Mutations in a minibinder against YoeB

The target was the bacterial putative mRNA interferase YoeB.

Target sequence: MKLVWTLSSWDDYEFWQRTDARMVEKINDLIRNAKRTPFAGLGKPEPLKGDMAGYWSRRITAEHRFVYRVSGSGSEQRLEVIQCRFHYQ

Starting binder sequence: SLERAREVIATAGGGFMFEVNFDELLRLDREFFRGLAPASGRLSREEQQARIARFFYPLLVEAVARELAR

Predicted structure:
Amino acid sequence: MKLVWTLSSWDDYEFWQRTDARMVEKINDLIRNAKRTPFAGLGKPEPLKGDMAGYWSRRITAEHRFVYRVSGSGSEQRLEVIQCRFHYQ
Amino acid sequence: SLERAREVIATAGGGFMFEVNFDELLRLDREFFRGLAPASGRLSREEQQARIARFFYPLLVEAVARELAR
Repeated sequence: MKLVWTLSSWDDYEFWQRTDARMVEKINDLIRNAKRTPFAGLGKPEPLKGDMAGYWSRRITAEHRFVYRVSGSGSEQRLEVIQCRFHYQ
Repeated sequence: SLERAREVIATAGGGFMFEVNFDELLRLDREFFRGLAPASGRLSREEQQARIARFFYPLLVEAVARELAR
């Protein structure tokens, strides 16, 4: 599964690189787990609703969420990271 | 081109997507944080920002350049 970022979600990741290496480790564990089992496992994965339908969320901490989408199929399947800082609304 | 990629990074909307190889990302994370793990002295904010620019900005530029070449 290919790992894809947005410029926005990369900015979130870079923020953690500057400020908290433990958060980077947690996010990397979530990515590794989501690549293996996209809809189950670490961080209490849950599907989002409404305007966020098709996206999934895993907990990084109480305050921060890992928001992603899975697209494509087979060797072109993609894990698209949308957000990894703050809580979504 | 790398110049075009830098321009896109500076000016594109936050939704612009690009692929990063996860094994390469993990390798750079290890190298970046290796000096922070012993806690023998914390890097200043300026030093940490300089290390991020050295280790991660080239990865971002290359990833965006590959996306633009598709």

All structures and binding effects described here were computed, and none was measured.

The first trial was V8S/F33I. In the binder's first helix, V8 only grazed target L7, while F33 in the second helix lay against target Q17, A21 and V24. The pair appeared strongly detrimental to predicted binding. Binder S8 hydrogen-bonded to target T6 and the backbone of I82, but I33 made no lasting contact, and the binder loop at G14 and F16 lost its backbone hydrogen bonds to target L7 and S8. The new bonds probably could not repay these losses, though neither mutation could be blamed alone.

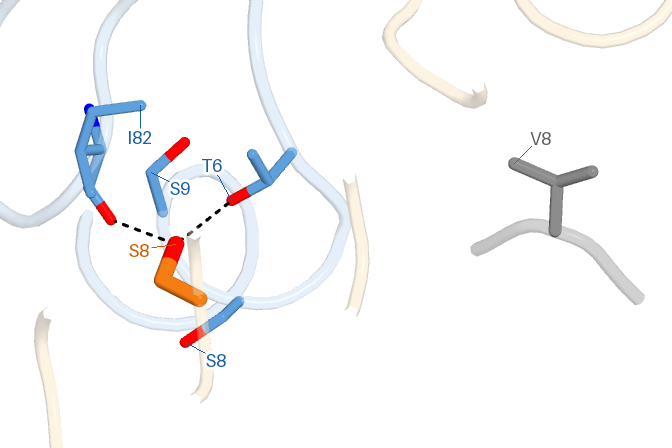
V8S near target T6, S8, S9 and I82, with the old binder laid onto the new pose, the old side chain gray, the new one orange and target residues blue. Here and below, any dashes link polar atoms that lie close in one sampled model; a bond that most other predictions lack is treated as absent in the text.

Next came F56M, in the binder's third helix, where the phenylalanine rested on target Q17. Predicted binding was greatly diminished. The methionine touched target W10, Y13, E14 and Q17, yet the loop's bonds to target L7 and S8 disappeared again. Exchanging a rigid ring for a flexible chain may have changed how the binder sat.

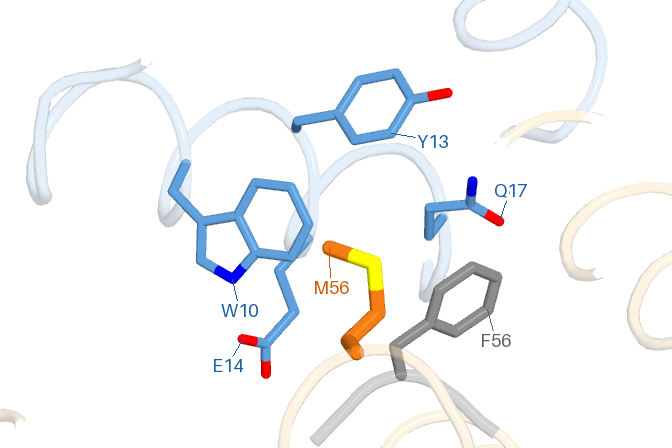
F56M beside target W10, Y13, E14 and Q17.

F18L/Q49R changed the binder's strand and third helix. F18 shared a backbone hydrogen bond with target W5 and nestled against W5, T6, L7 and W10, whereas Q49 just brushed target R18. Relative to the starting design, the pair was predicted to strongly disfavor complex formation. The binder could not be placed reliably, so no new contacts could be read. Loss of the well-packed ring was a plausible cause, but Q49R was not tested separately.

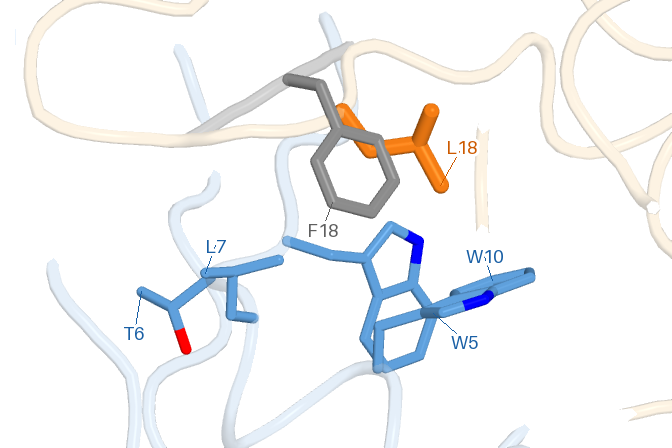
F18L with target W5, T6, L7 and W10.

F18H/F22W put histidine at the same strand position and enlarged F22, which reached from the second helix to target L3, N28, I31, R32 and K35. For this binder, the combination severely hindered predicted binding. No trustworthy complex emerged. Histidine may have been too polar for its largely hydrophobic surroundings, tryptophan too bulky, or both.

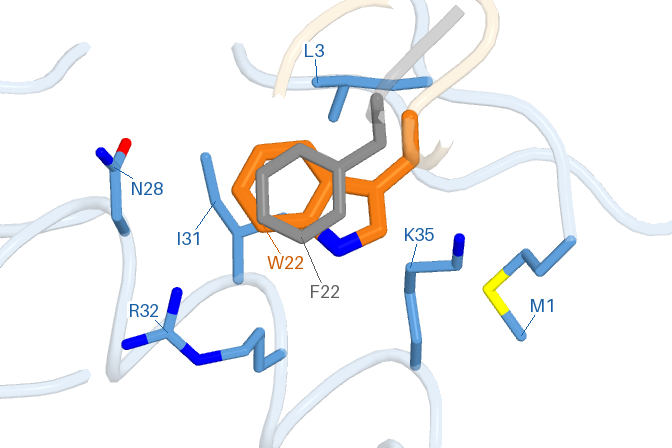
F22W among target L3, N28, I31, R32 and K35.

L60P replaced a third-helix leucine that leaned on target W10. Modelled in complex, the variant was a far weaker binder. The proline made no steady contact and the binder shifted, bringing its F33 onto target W10 and Y13 and breaking the loop's backbone bonds. Proline lacks the amide hydrogen that a helix relies on, so it probably distorted this one.

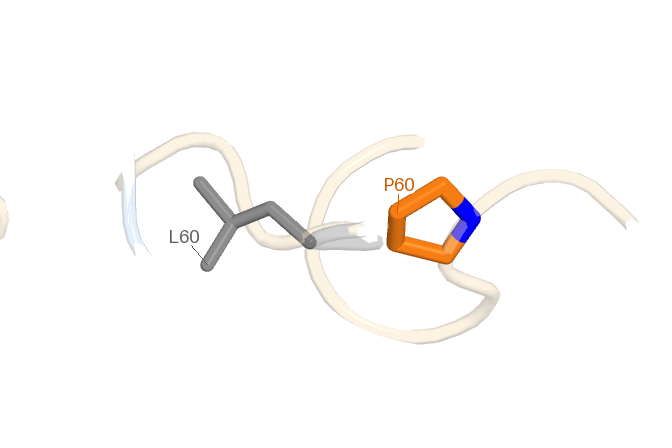
L60P, with the old binder laid onto the new pose.

G14I/L60M altered the loop glycine whose backbone bonded to target L7 and S8, along with the leucine on target W10. The variant was expected to bind much less tightly than the starting design, still the best so far. M60 stayed on target W10, but I14 disengaged, and binder D29 lost hydrogen bonds to target Y13 and N28. The loop may have needed a conformation that comes easily to glycine and poorly to a β-branched residue.

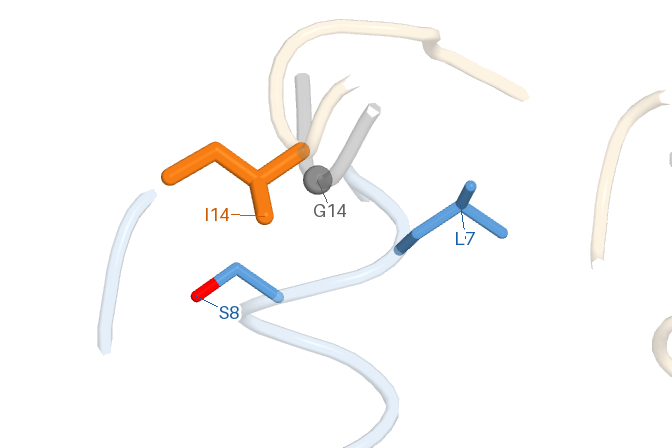
G14I, from G14I/L60M, near target L7 and S8.

M17N put a small polar side chain on the binder's strand, where methionine lay across target V4, T6 and E80. It appeared inconsequential for predicted binding and was not kept. The asparagine touched only target V4, while the backbone of binder G14 gained a hydrogen bond to target T6. Either the methionine's extra packing mattered little or the new bond made up for it.

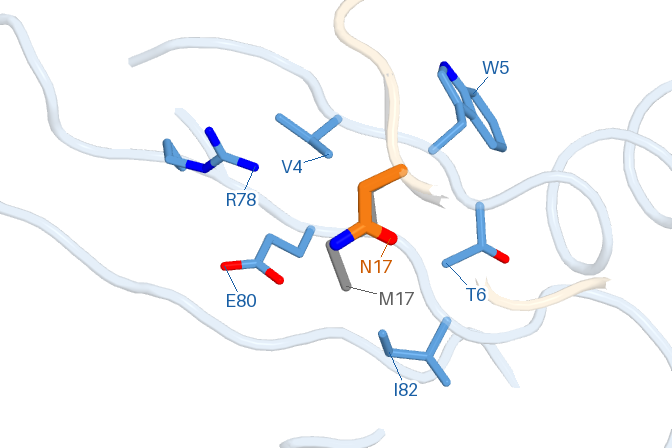
M17N with target V4, T6, E80 and their neighbors.

G14I was then examined alone, at the glycine bonded to target L7 and S8. Predicted binding was diminished. Both I14 and F16 of the binder lost their backbone bonds to the target, and D29 again let go of target Y13 and N28. This supported a conformational role for glycine. The milder loss than with G14I/L60M also suggested that L60M had added to the damage there.

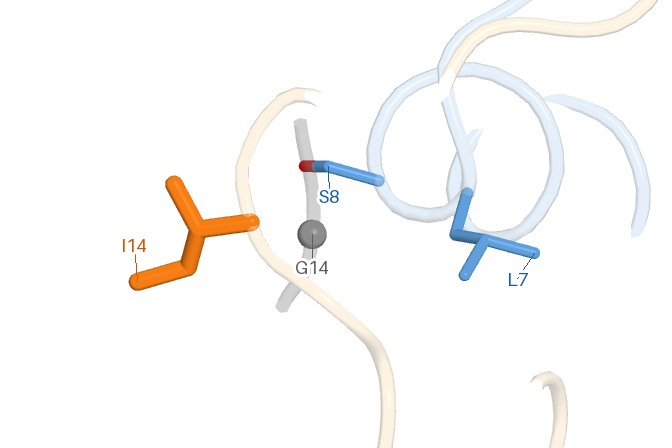
G14I alone, near target L7 and S8.

G15Y/L26Y introduced tyrosines at a loop glycine that skimmed target T6 and a second-helix leucine that met target N28. Relative to the best design so far, the pair was predicted to heavily disfavor complex formation. No dependable binding mode was found, leaving no contacts to explain the result. Strain in the loop and crowding near target N28 were both possible.

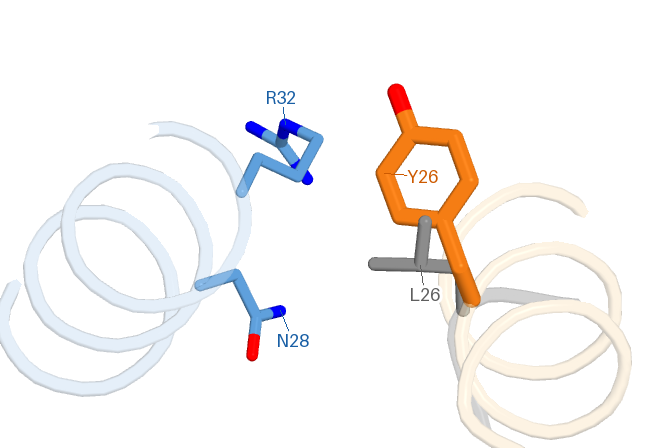
L26Y beside target N28 and R32.

F18W/L25F enlarged two binder residues that both touched target W5 and W10, with L25, in the second helix, also reaching target Y13. In the prediction, this greatly hindered binding. The complex was too uncertain to interpret, although the space around the target's tryptophans may simply have been too snug for the added bulk.

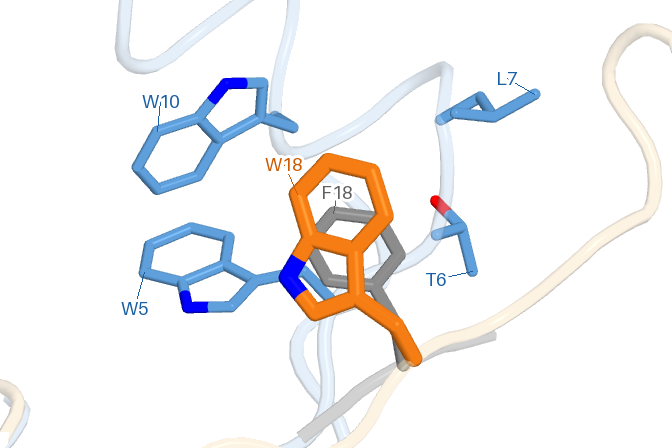
F18W with target W5, T6, L7 and W10.

I52E/F56W changed the third helix, where I52 sat against target Q17 and R18, and F56 against Q17. The modelled variant seemed a much weaker binder. E52 kept contact with target R18 but formed no salt bridge, and W56 spread over target W10, E14 and Q17. As with F56M, broader contact here came with loss of the loop's backbone bonds, perhaps because the altered helix and the loop could not both seat properly.

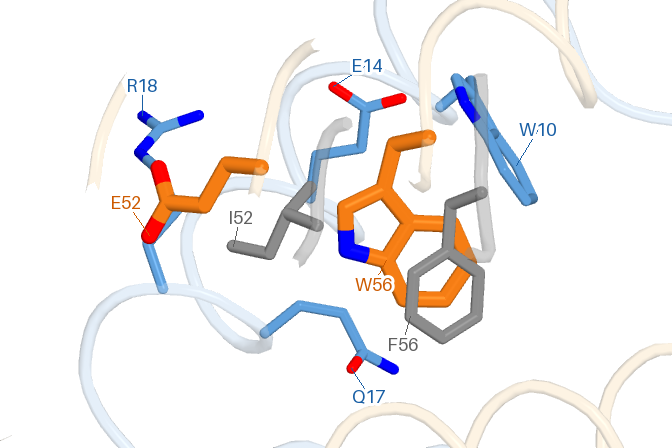
I52E/F56W facing target W10, E14, Q17 and R18.

F18M, on its own, replaced the strand's ring among target W5, T6, L7 and W10 with a flexible hydrophobic chain. This variant was expected to bind far less tightly than the best design so far. It had no convincing placement on the target. With the change isolated, the result suggested that hydrophobicity alone was not enough at position 18.

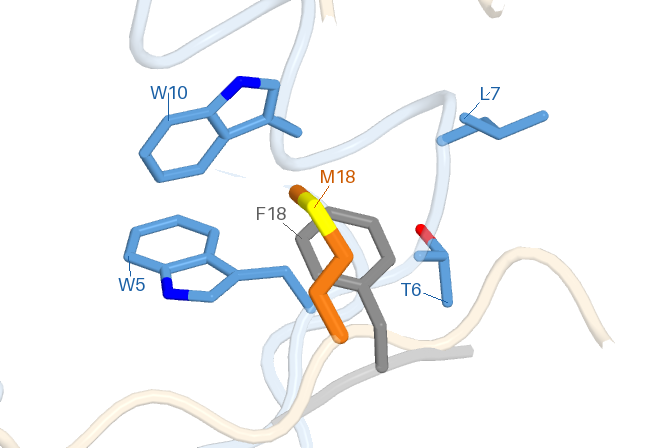
F18M with target W5, T6, L7 and W10.

F18I offered the same patch of the target a β-branched side chain, a type generally comfortable in strands. It appeared highly detrimental to predicted binding. Again the binder's position was unresolved. Every variant lacking F18 had behaved this way, which pointed to a need for the size and flat face of the phenyl ring.

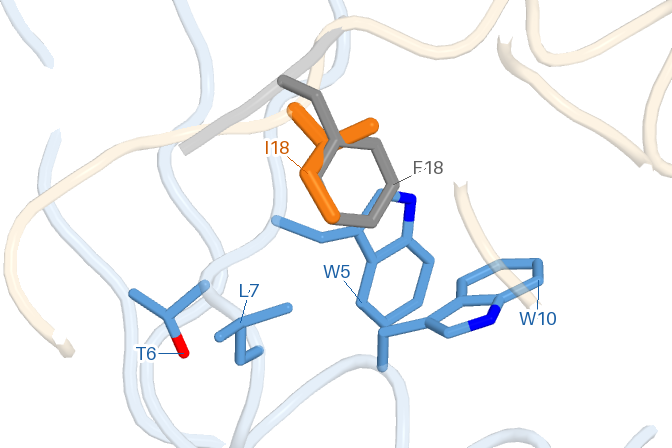
F18I with target W5, T6, L7 and W10.

The next trial examined I52T, at the third-helix isoleucine lying against target Q17 and R18. Predicted binding was enhanced, and this became the best design so far. T52 kept both neighbors and added target E14. Binder Q49 settled against target R18, and the backbone of binder A53 hydrogen-bonded to target E14. Threonine is branched like isoleucine but smaller and more polar, which probably let the helix fit more closely against this polar surface.

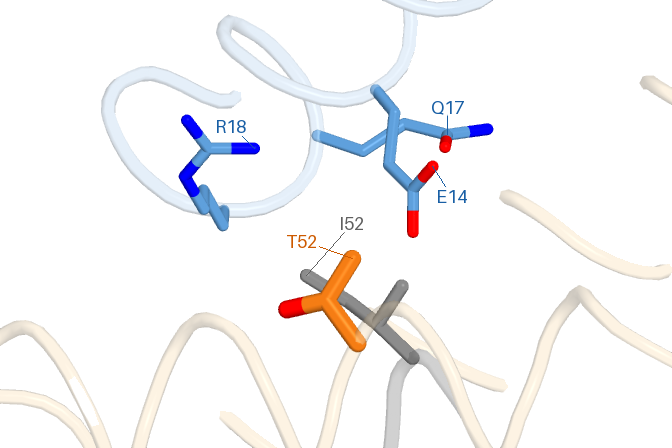
I52T facing target E14, Q17 and R18.

A12V/L60Y was made on the I52T background. A12, in the loop, had marginal contact with target L7, and L60 rested on target W10. Relative to the best design so far, the pair was predicted to disfavor complex formation and was dropped. V12 and Y60 kept much the same contacts as their predecessors, but the backbone bonds from binder G14 and F16 were lost. Extra bulk at either site could have displaced the loop.

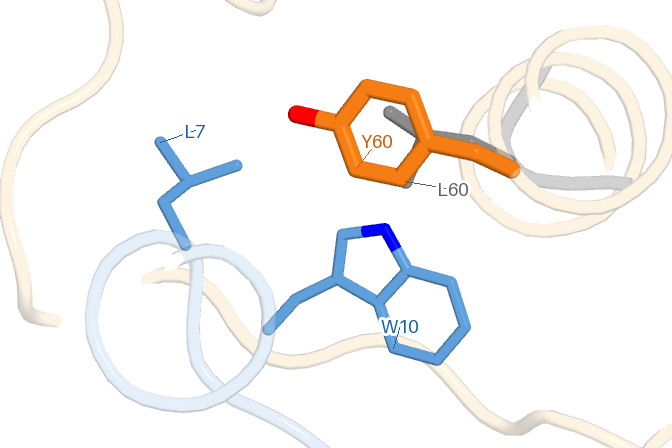
L60Y near target L7 and W10.

A12M/T52W changed the same alanine at the edge of target L7, together with the new threonine against target E14, Q17 and R18. For this binder, the pair sharply hindered predicted binding. M12 now lay against target L7 and W52 hydrogen-bonded to target E14, but the threonine's packing and the loop's backbone bonds were gone. A large ring at position 52 may have undone the close fit, though A12M could also have contributed.

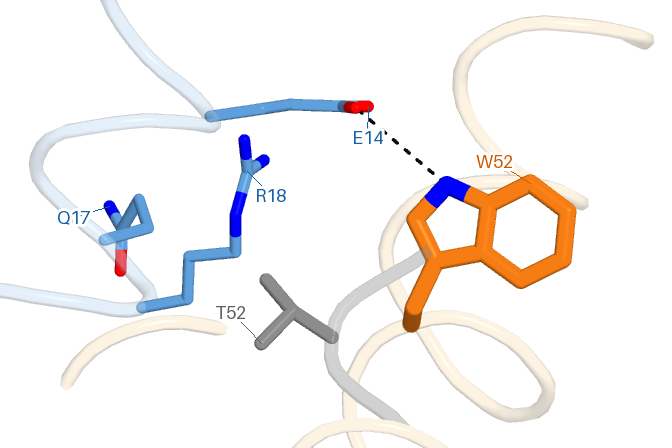
T52W facing target E14, Q17 and R18.

D29T/P58E was also built on I52T. D29, in the second helix, hydrogen-bonded to target Y13, Q17 and N28, while P58, in the third, had no persistent contact with the target. Modelled in complex, the variant seemed a stronger binder, and both mutations were kept. T29 only brushed target Q17, E58 stayed out of the interface, and the second helix lost packing against target W5, N28 and K35. However, binder Q49 gained a hydrogen bond to the backbone of target R18, and binder F56 gained packing and a backbone hydrogen bond with target W10. Removing the proline may have relaxed the third helix, or removing the aspartate may have avoided burying a charge, but the trial did not separate the two.

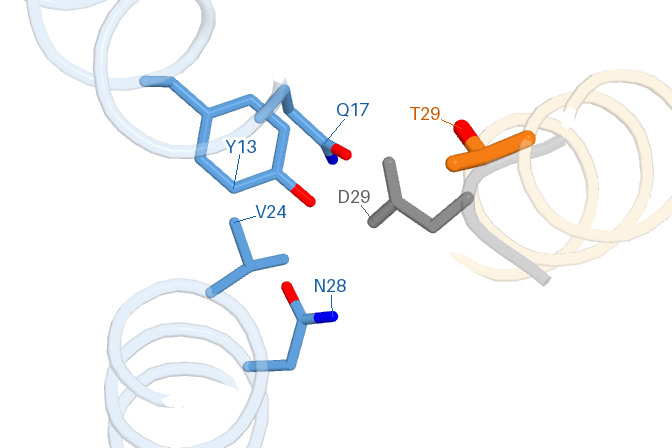
D29T with target Y13, Q17, V24 and N28.

The best design overall was D29T/I52T/P58E, which had a confidently modelled interface and was predicted to bind far better than the starting design.

Final binder sequence: SLERAREVIATAGGGFMFEVNFDELLRLTREFFRGLAPASGRLSREEQQARTARFFYELLVEAVARELAR

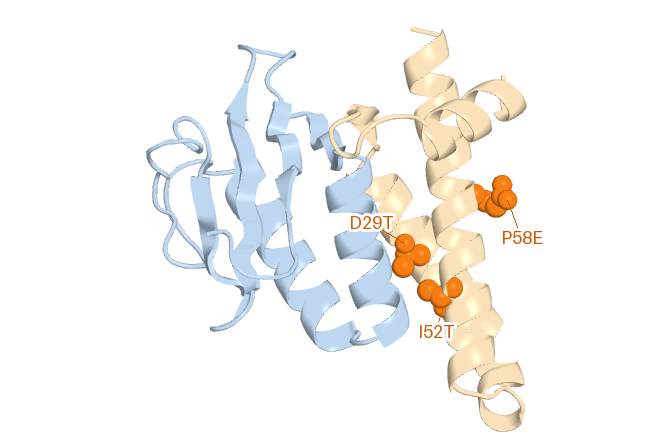
The final complex, with the target pale blue, the binder pale orange and the side chains that differ from the start as orange spheres.

The predictions favored a binder that paired its backbone with the target's, through V20 and F18 to target L3 and W5, and through G14 and F16 to target L7 and S8. They favored glycine at binder position 14 and phenylalanine at 18, whereas 17 accepted asparagine. Hydrophobic side chains at binder positions 18, 25, 56, 59 and 60 surrounded target W10, and binder F22 covered target L3, N28, I31 and R32. Among the residues tried, phenylalanine did best at 56, leucine at 60, and the small, polar threonine at 52, opposite target Q17 and R18. Threonine at 29 and glutamate at 58 were favored as a pair, even at the cost of the aspartate's hydrogen bonds.

The predictions argued against replacing binder F18, putting proline at 60, or adding bulk around target W10 and Q17, although those larger residues were tried only in pairs of mutations. Above all, they disfavored changes that detached the loop from target L7 and S8, a loss that new contacts elsewhere never made good.